Student: The target is the HPr-rel-A system PqqD family protein from Pseudorhodoferax sp. Leaf274.

Target sequence: MWRVHPDARLRMRHWGDESVVYHGASGSTHRLALPVGEMLELLQSVQATPEQISERIDLDRGDVDQVLQEMLRLGIAERL

Starting nanobody: QVQLVESGGGVVQTGDSLMLSCTVSGHLSENNVAGWFRQTPRKQREFVAAITGLFGHTIYGNSVKGRFTVSRDNAKNMVYLRMNSLKPEDTAVYFCAVGNSPIIVYVRPEEYDYWGQGTQVTVSS

Modelled complex:
Amino acid sequence: MWRVHPDARLRMRHWGDESVVYHGASGSTHRLALPVGEMLELLQSVQATPEQISERIDLDRGDVDQVLQEMLRLGIAERL
Amino acid sequence: QVQLVESGGGVVQTGDSLMLSCTVSGHLSENNVAGWFRQTPRKQREFVAAITGLFGHTIYGNSVKGRFTVSRDNAKNMVYLRMNSLKPEDTAVYFCAVGNSPIIVYVRPEEYDYWGQGTQVTVSS
Repeated sequence: MWRVHPDARLRMRHWGDESVVYHGASGSTHRLALPVGEMLELLQSVQATPEQISERIDLDRGDVDQVLQEMLRLGIAERL
Repeated sequence: QVQLVESGGGVVQTGDSLMLSCTVSGHLSENNVAGWFRQTPRKQREFVAAITGLFGHTIYGNSVKGRFTVSRDNAKNMVYLRMNSLKPEDTAVYFCAVGNSPIIVYVRPEEYDYWGQGTQVTVSS
């Protein structure tokens, strides 16, 4: 199970084919592809397995795993 | 150790097209963002374009949007910049750079880990 870190304090904006995410806990701003932004929005509201994320966002499981590992590295998401 | 070598620079006329190539001697993978920057004498490096390893997400500098296209071929360890509708103000040394993120587009030079030596592009009136 994965979730957005409860202390992350994300602020997101979407336009064109990208998302911009402010990570309040670190003060960082990240420019991301829309599918990554959709994953973050999903994980802010629910906890999910990689399989559930893959089905909901219509992404390949390998891509979901790579995004989750990067979100973990950045302190944006955590594994339960 | 990653080394980057740019090629394809030269002298062209206003309105011409040119394609730059960047050969990555190490490993170019889905874990890397690749970018292009340019620099004129007495100015800071300007962000031109970048492409993520995952999803191929691209971002362009405002001065080149709609005219330039960045692309990559990981199997060949190549990054490309196709430059269309060239103008004299595009004259610069163009640099390829690689950073360590599959999903983040970096727009600042200090965010990139490896740099090429640059290739000159000169656009005549």

Tutor: Structures and outcomes alike are computed, not measured, with each effect coming from a comparison of predicted interfaces.

Student: The first step is F55V, in the binder's CDR2. What happens?

Tutor: Predicted affinity is much lower. Binder F55 rests against target A33, V36, L59, D63 and V67, a mostly hydrophobic patch, and with valine no reliable binding pose emerges. Valine is also nonpolar, but probably too short to cover what the ring covers. The starting nanobody remains the parent sequence, the best so far, on which each step builds.

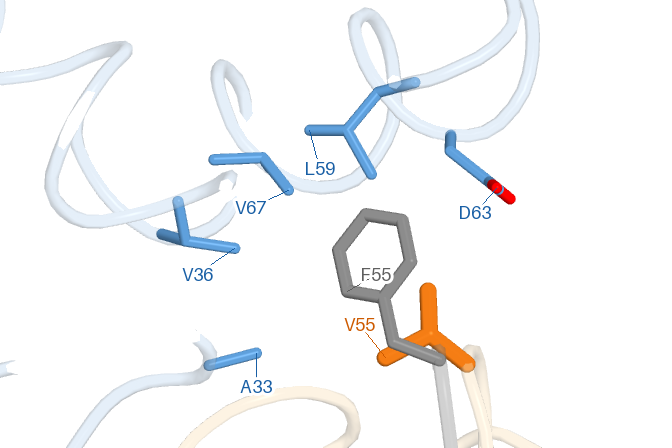
F55V near target A33, V36, L59, D63 and V67, with the old side chain gray, the new one orange and target residues blue. Dashes in these pictures mark polar contacts in a single prediction; the text follows the consensus of the predictions, so the two can differ.

Student: What about I59P/V105I, in CDR2 and CDR3?

Tutor: The modelled interaction gets much stronger. Binder I105 keeps valine's backbone hydrogen bond to the backbone of target R31 and, one carbon larger, adds packing against E18, R31 and L32. Binder residue 59 only grazes target E18 and R31, before and after. Elsewhere, binder F55 gains target P35, while binder V107 loses target R31. The contacts point to I105, though this step cannot separate the substitutions. Both enter the parent sequence.

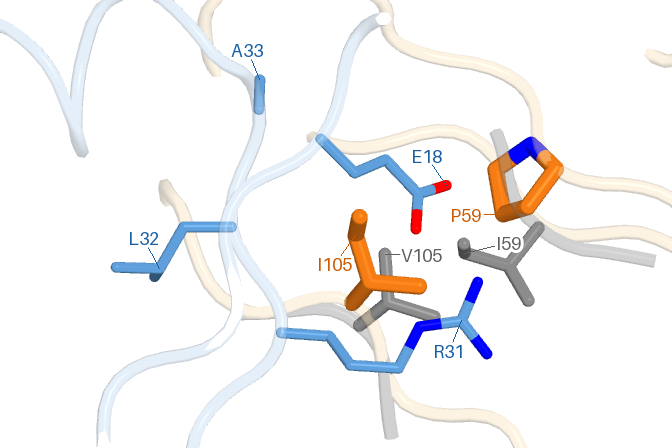
I59P/V105I with target E18, R31, L32 and A33.

Student: How does L54M/S101A fare?

Tutor: It scores far below the parent sequence and is dropped. Binder L54 lies against target D63 and Q66, and binder S101 hydrogen-bonds to target E70. Alanine lacks the hydroxyl for that bond, and methionine is more flexible than leucine. Either could matter, but the variant's placement is too uncertain to reveal new contacts.

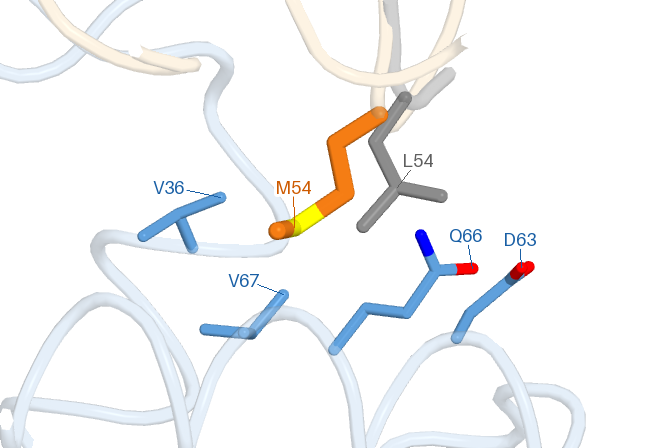
L54M laid onto the parent's pose, near target V36, D63, Q66 and V67.

Student: And S101D/I103P, both in CDR3?

Tutor: Predicted affinity is far lower, with no dependable pose, so neither is kept. Binder I103 nestles among target L32, V36, V67 and E70. Proline would shorten that reach and constrain the loop, while aspartate at binder position 101 would bring negative charge near target E70. Both are plausible causes.

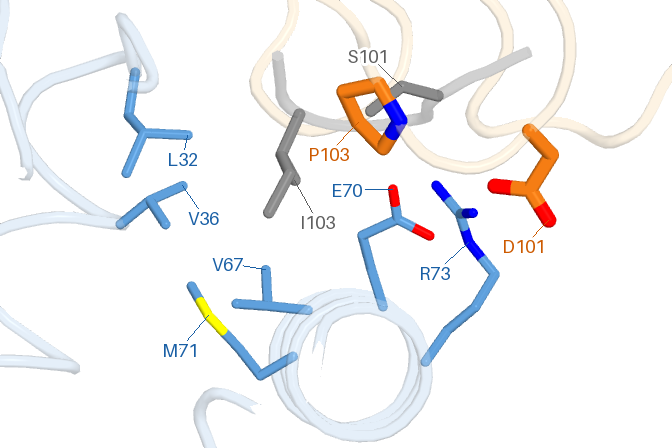
S101D/I103P overlaid on the parent's pose, with target L32, V36, V67 and E70.

Student: What does I105V do, restoring valine while binder P59 stays?

Tutor: The modelled interaction gets weaker. Valine retains the backbone hydrogen bond and packing with target R31 but gives up E18 and L32, and binder F55 trades target P35 for A33. This isolates a benefit of isoleucine, probably from covering more of the target's strands. I105 stays.

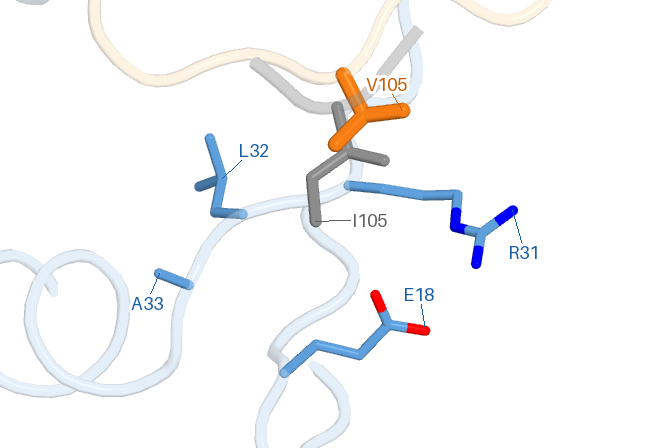
I105V beside target E18, R31, L32 and A33.

Student: What comes of I103Y?

Tutor: It scores far below the parent sequence, and the nanobody cannot be placed with confidence. The site that target L32, V36, V67 and E70 form around isoleucine may not accommodate a broad ring with a polar tip. The binder keeps I103.

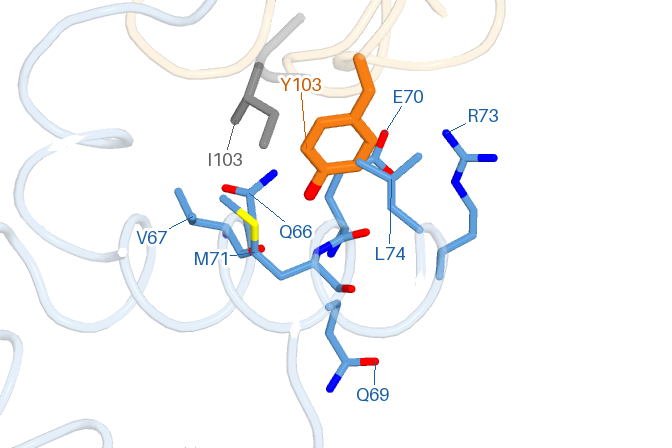
I103Y superimposed on the parent's pose, among target V67, E70, M71 and L74.

Student: And H57Y, in CDR2?

Tutor: Predicted affinity is much lower, so H57 is retained. In the parent sequence, this histidine touches target D17, E18 and A33 and hydrogen-bonds to E18. Tyrosine yields no trustworthy pose. It can also donate a hydrogen bond, but its greater length probably puts the donor in a less useful place.

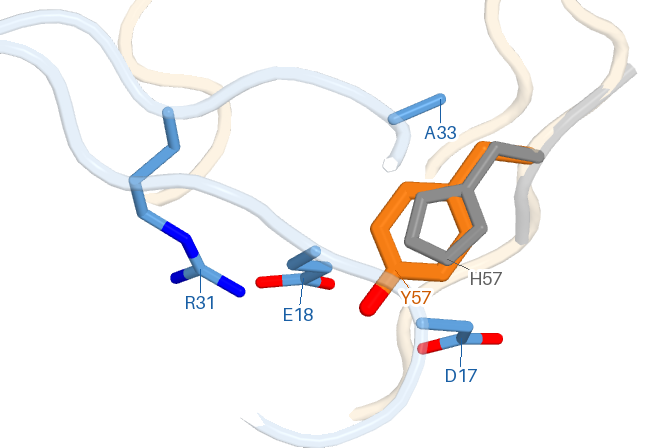
H57Y laid onto the parent's pose, with target D17, E18, R31 and A33.

Student: What is the effect of I103W/I104V?

Tutor: The modelled interaction gets much weaker, without a clear pose, and the pair is discarded. Tryptophan may crowd the site that binder I103 occupies, while valine trims binder I104, which leans on target H30 and L74. The earlier tyrosine result makes bulk at position 103 a reasonable suspect.

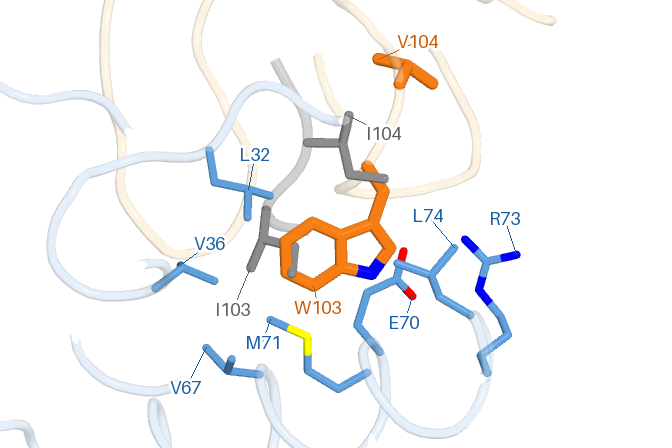
I103W/I104V overlaid on the parent's pose, near target L32, V36, V67, E70 and L74.

Student: How about I103S/I104L at the same positions?

Tutor: This pair scores far below the parent sequence and is also set aside. Its contacts cannot be read reliably, but small, polar serine would presumably leave target L32, V36 and V67 poorly covered. Leucine's different branching might also alter the fit against target H30 and L74.

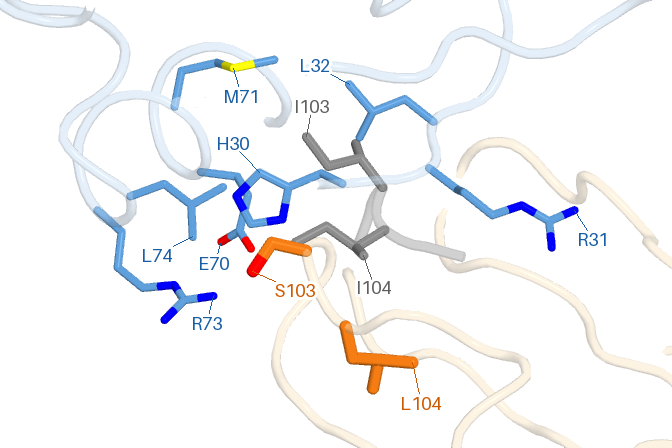
I103S/I104L placed on the parent's pose, with target H30, L32, E70 and L74.

Student: What happens with F55N/I104M?

Tutor: Predicted affinity is far lower, no convincing pose appears, and the parent sequence stands. Asparagine puts a small amide where the binder's ring meets target P35, V36, L59, D63 and V67. Lost hydrophobic coverage would agree with F55V, although methionine's share is unknown.

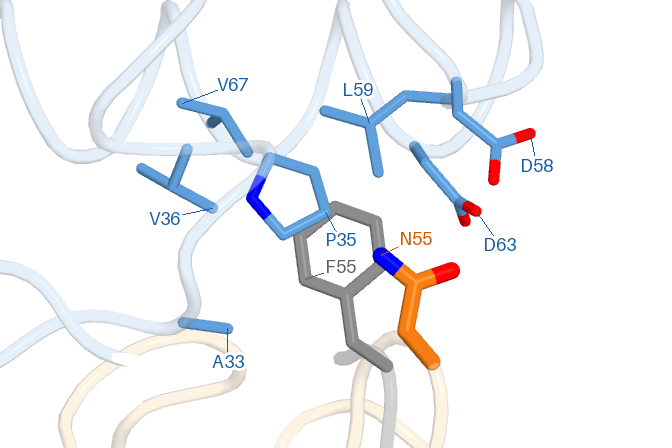
F55N with target P35, V36, L59, D63 and V67.

Student: And I103F/I105V?

Tutor: The modelled interaction becomes much weaker, so neither carries forward. I105V alone costs less and still gives a defined complex, whereas this pair does not. That suggests phenylalanine adds harm: being hydrophobic seems insufficient beside target L32, V36 and V67 if the shape differs from isoleucine's.

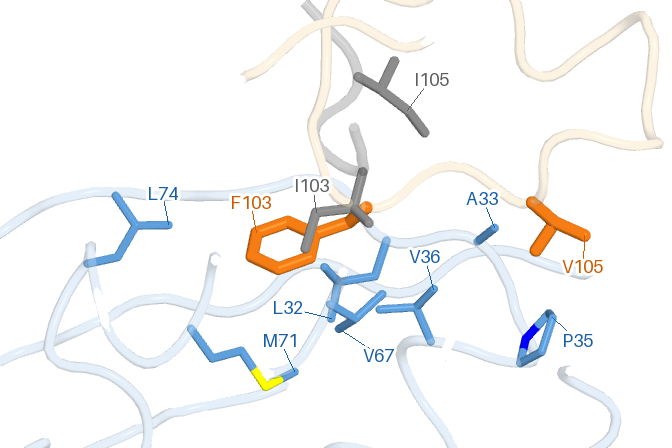
I103F/I105V with target L32, A33, V36 and V67.

Student: What does N31T/I104N do, in CDR1 and CDR3?

Tutor: It scores far below the parent sequence and is not adopted. Binder N31 only brushes target Q66, while binder I104 contacts target H30 and L74. With two substitutions and no credible pose for the variant, the contacts do not establish the cause.

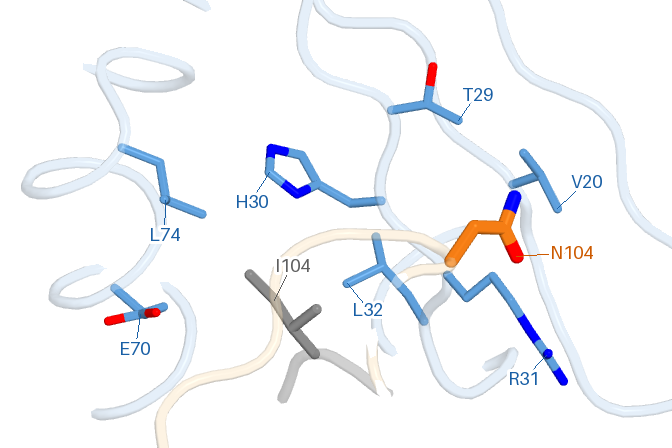
I104N laid onto the parent's pose, near target H30, R31, L32 and L74.

Student: How does L54W/I105L compare?

Tutor: Predicted affinity is much lower, the pose is unresolved, and both are dropped. Tryptophan may be too bulky where binder L54 meets target D63 and Q66. Leucine could still make the backbone bond to target R31, but it lacks the branching next to the backbone that helps isoleucine and valine favor an extended strand. Neither explanation is tested separately.

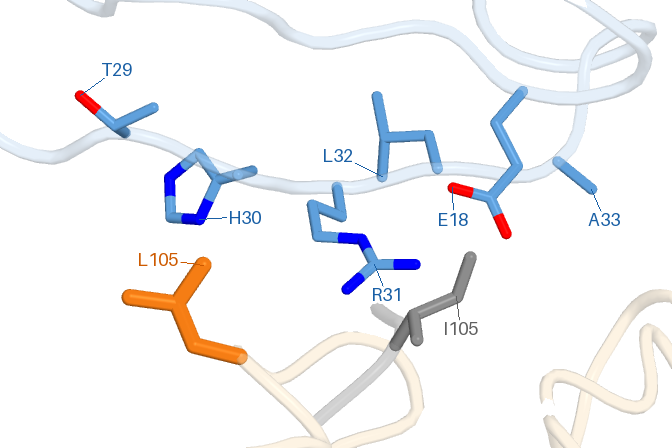
I105L superimposed on the parent's pose, beside target E18, R31 and L32.

Student: What about L54I/P102F?

Tutor: The modelled interaction gets far weaker, leaving the parent sequence unchanged. Binder P102 sits against target E70 and may brace CDR3, a role phenylalanine would fill poorly. Isoleucine at binder position 54 also changes the shape facing target D63 and Q66. Without a settled pose, either could be responsible.

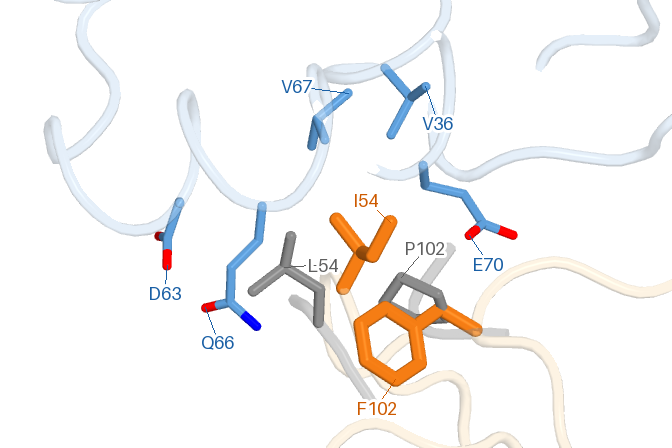
L54I/P102F overlaid on the parent's pose, with target D63, Q66, V67 and E70.

Student: What comes of I104D?

Tutor: Predicted affinity is higher, and D104 joins the parent sequence. Aspartate gives up isoleucine's contact with target L74 but stays against H30 and adds a hydrogen bond to it. Binder L54 also gains target V67, while binder S101 loses its bond to target E70. A carboxylate is a good hydrogen-bond acceptor for histidine, which may explain the gain. It also means that polarity at position 104 cannot by itself explain the N31T/I104N result.

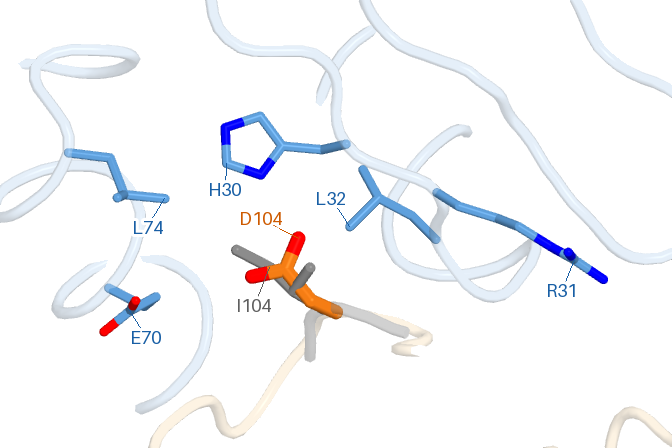
I104D with target H30, R31, L32, E70 and L74.

Student: And E30D/G56R, in CDR1 and CDR2?

Tutor: It scores above the parent sequence, and both substitutions carry forward. Binder E30 has no consistent contact with the target, and D30 merely skims target Q66. Binder position 56 has no stable partner on the target as either glycine or arginine. The contacts do not explain this gain.

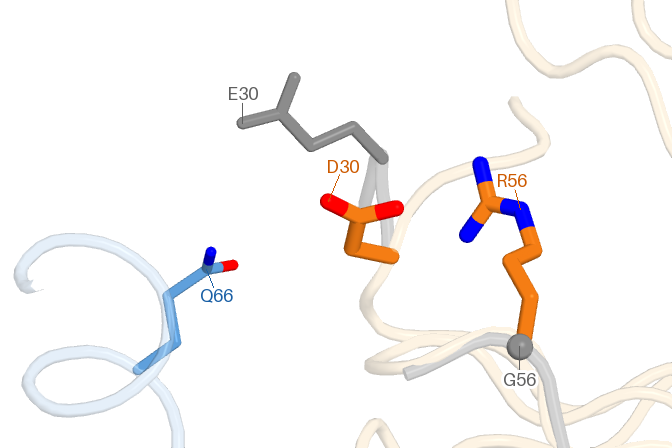
E30D/G56R with target Q66.

Student: What does H57R do?

Tutor: The modelled interaction gets much weaker, so H57 stays. Arginine still touches target D17 and A33 and even forms a salt bridge with D17, but it loses histidine's packing and hydrogen bond with E18. Binder F55 also loses target P35. A new charge pair apparently cannot make up for histidine's compact fit, which is consistent with H57Y.

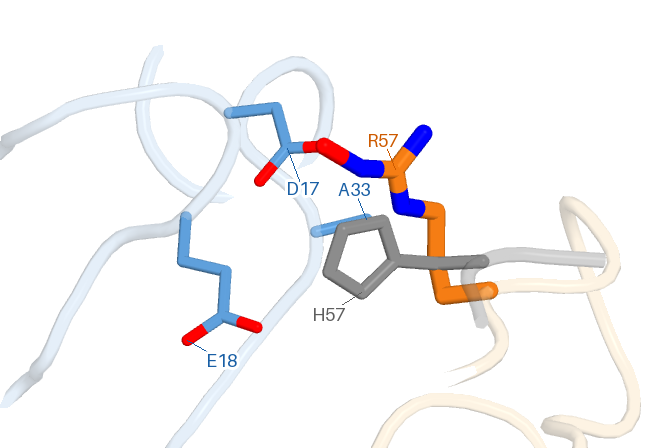
H57R beside target D17, E18 and A33.

Student: Which design is best overall?

Tutor: The one carrying E30D/G56R/I59P/I104D/V105I. It scores far above the starting nanobody, and its interface is predicted with confidence.

Final sequence: QVQLVESGGGVVQTGDSLMLSCTVSGHLSDNNVAGWFRQTPRKQREFVAAITGLFRHTPYGNSVKGRFTVSRDNAKNMVYLRMNSLKPEDTAVYFCAVGNSPIDIYVRPEEYDYWGQGTQVTVSS

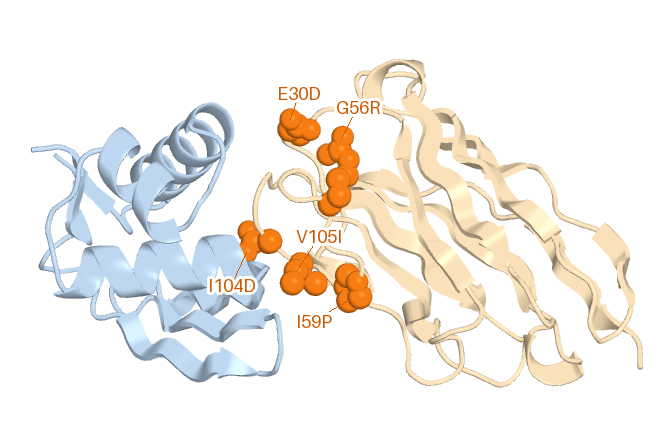
The whole final complex, with the target pale blue, the binder pale orange and side chains that differ from the start as orange spheres.

Student: What does this target want from a binder?

Tutor: The predictions favor hydrophobic side chains of particular shapes. Binder position 55 suits an aromatic ring spanning target P35, V36, L59 and V67. Binder position 103 suits isoleucine, tucked against target L32, V36 and V67. At binder position 105, isoleucine combines a backbone bond to target R31 with broader packing than valine offers.

They also favor compact hydrogen-bonding partners: binder H57 for target E18, and binder D104 for target H30. Binder L54 and P102 complete the interface along the target helix bearing Q66, V67 and E70. Both seem worth keeping, though they are only ever replaced alongside another residue.

On the binder, the predictions argue against shrinking F55, replacing H57 with a longer side chain even to gain a salt bridge, and putting an aromatic ring at 103. Proline and serine at 103 also look unfavorable, on the less certain evidence of paired substitutions.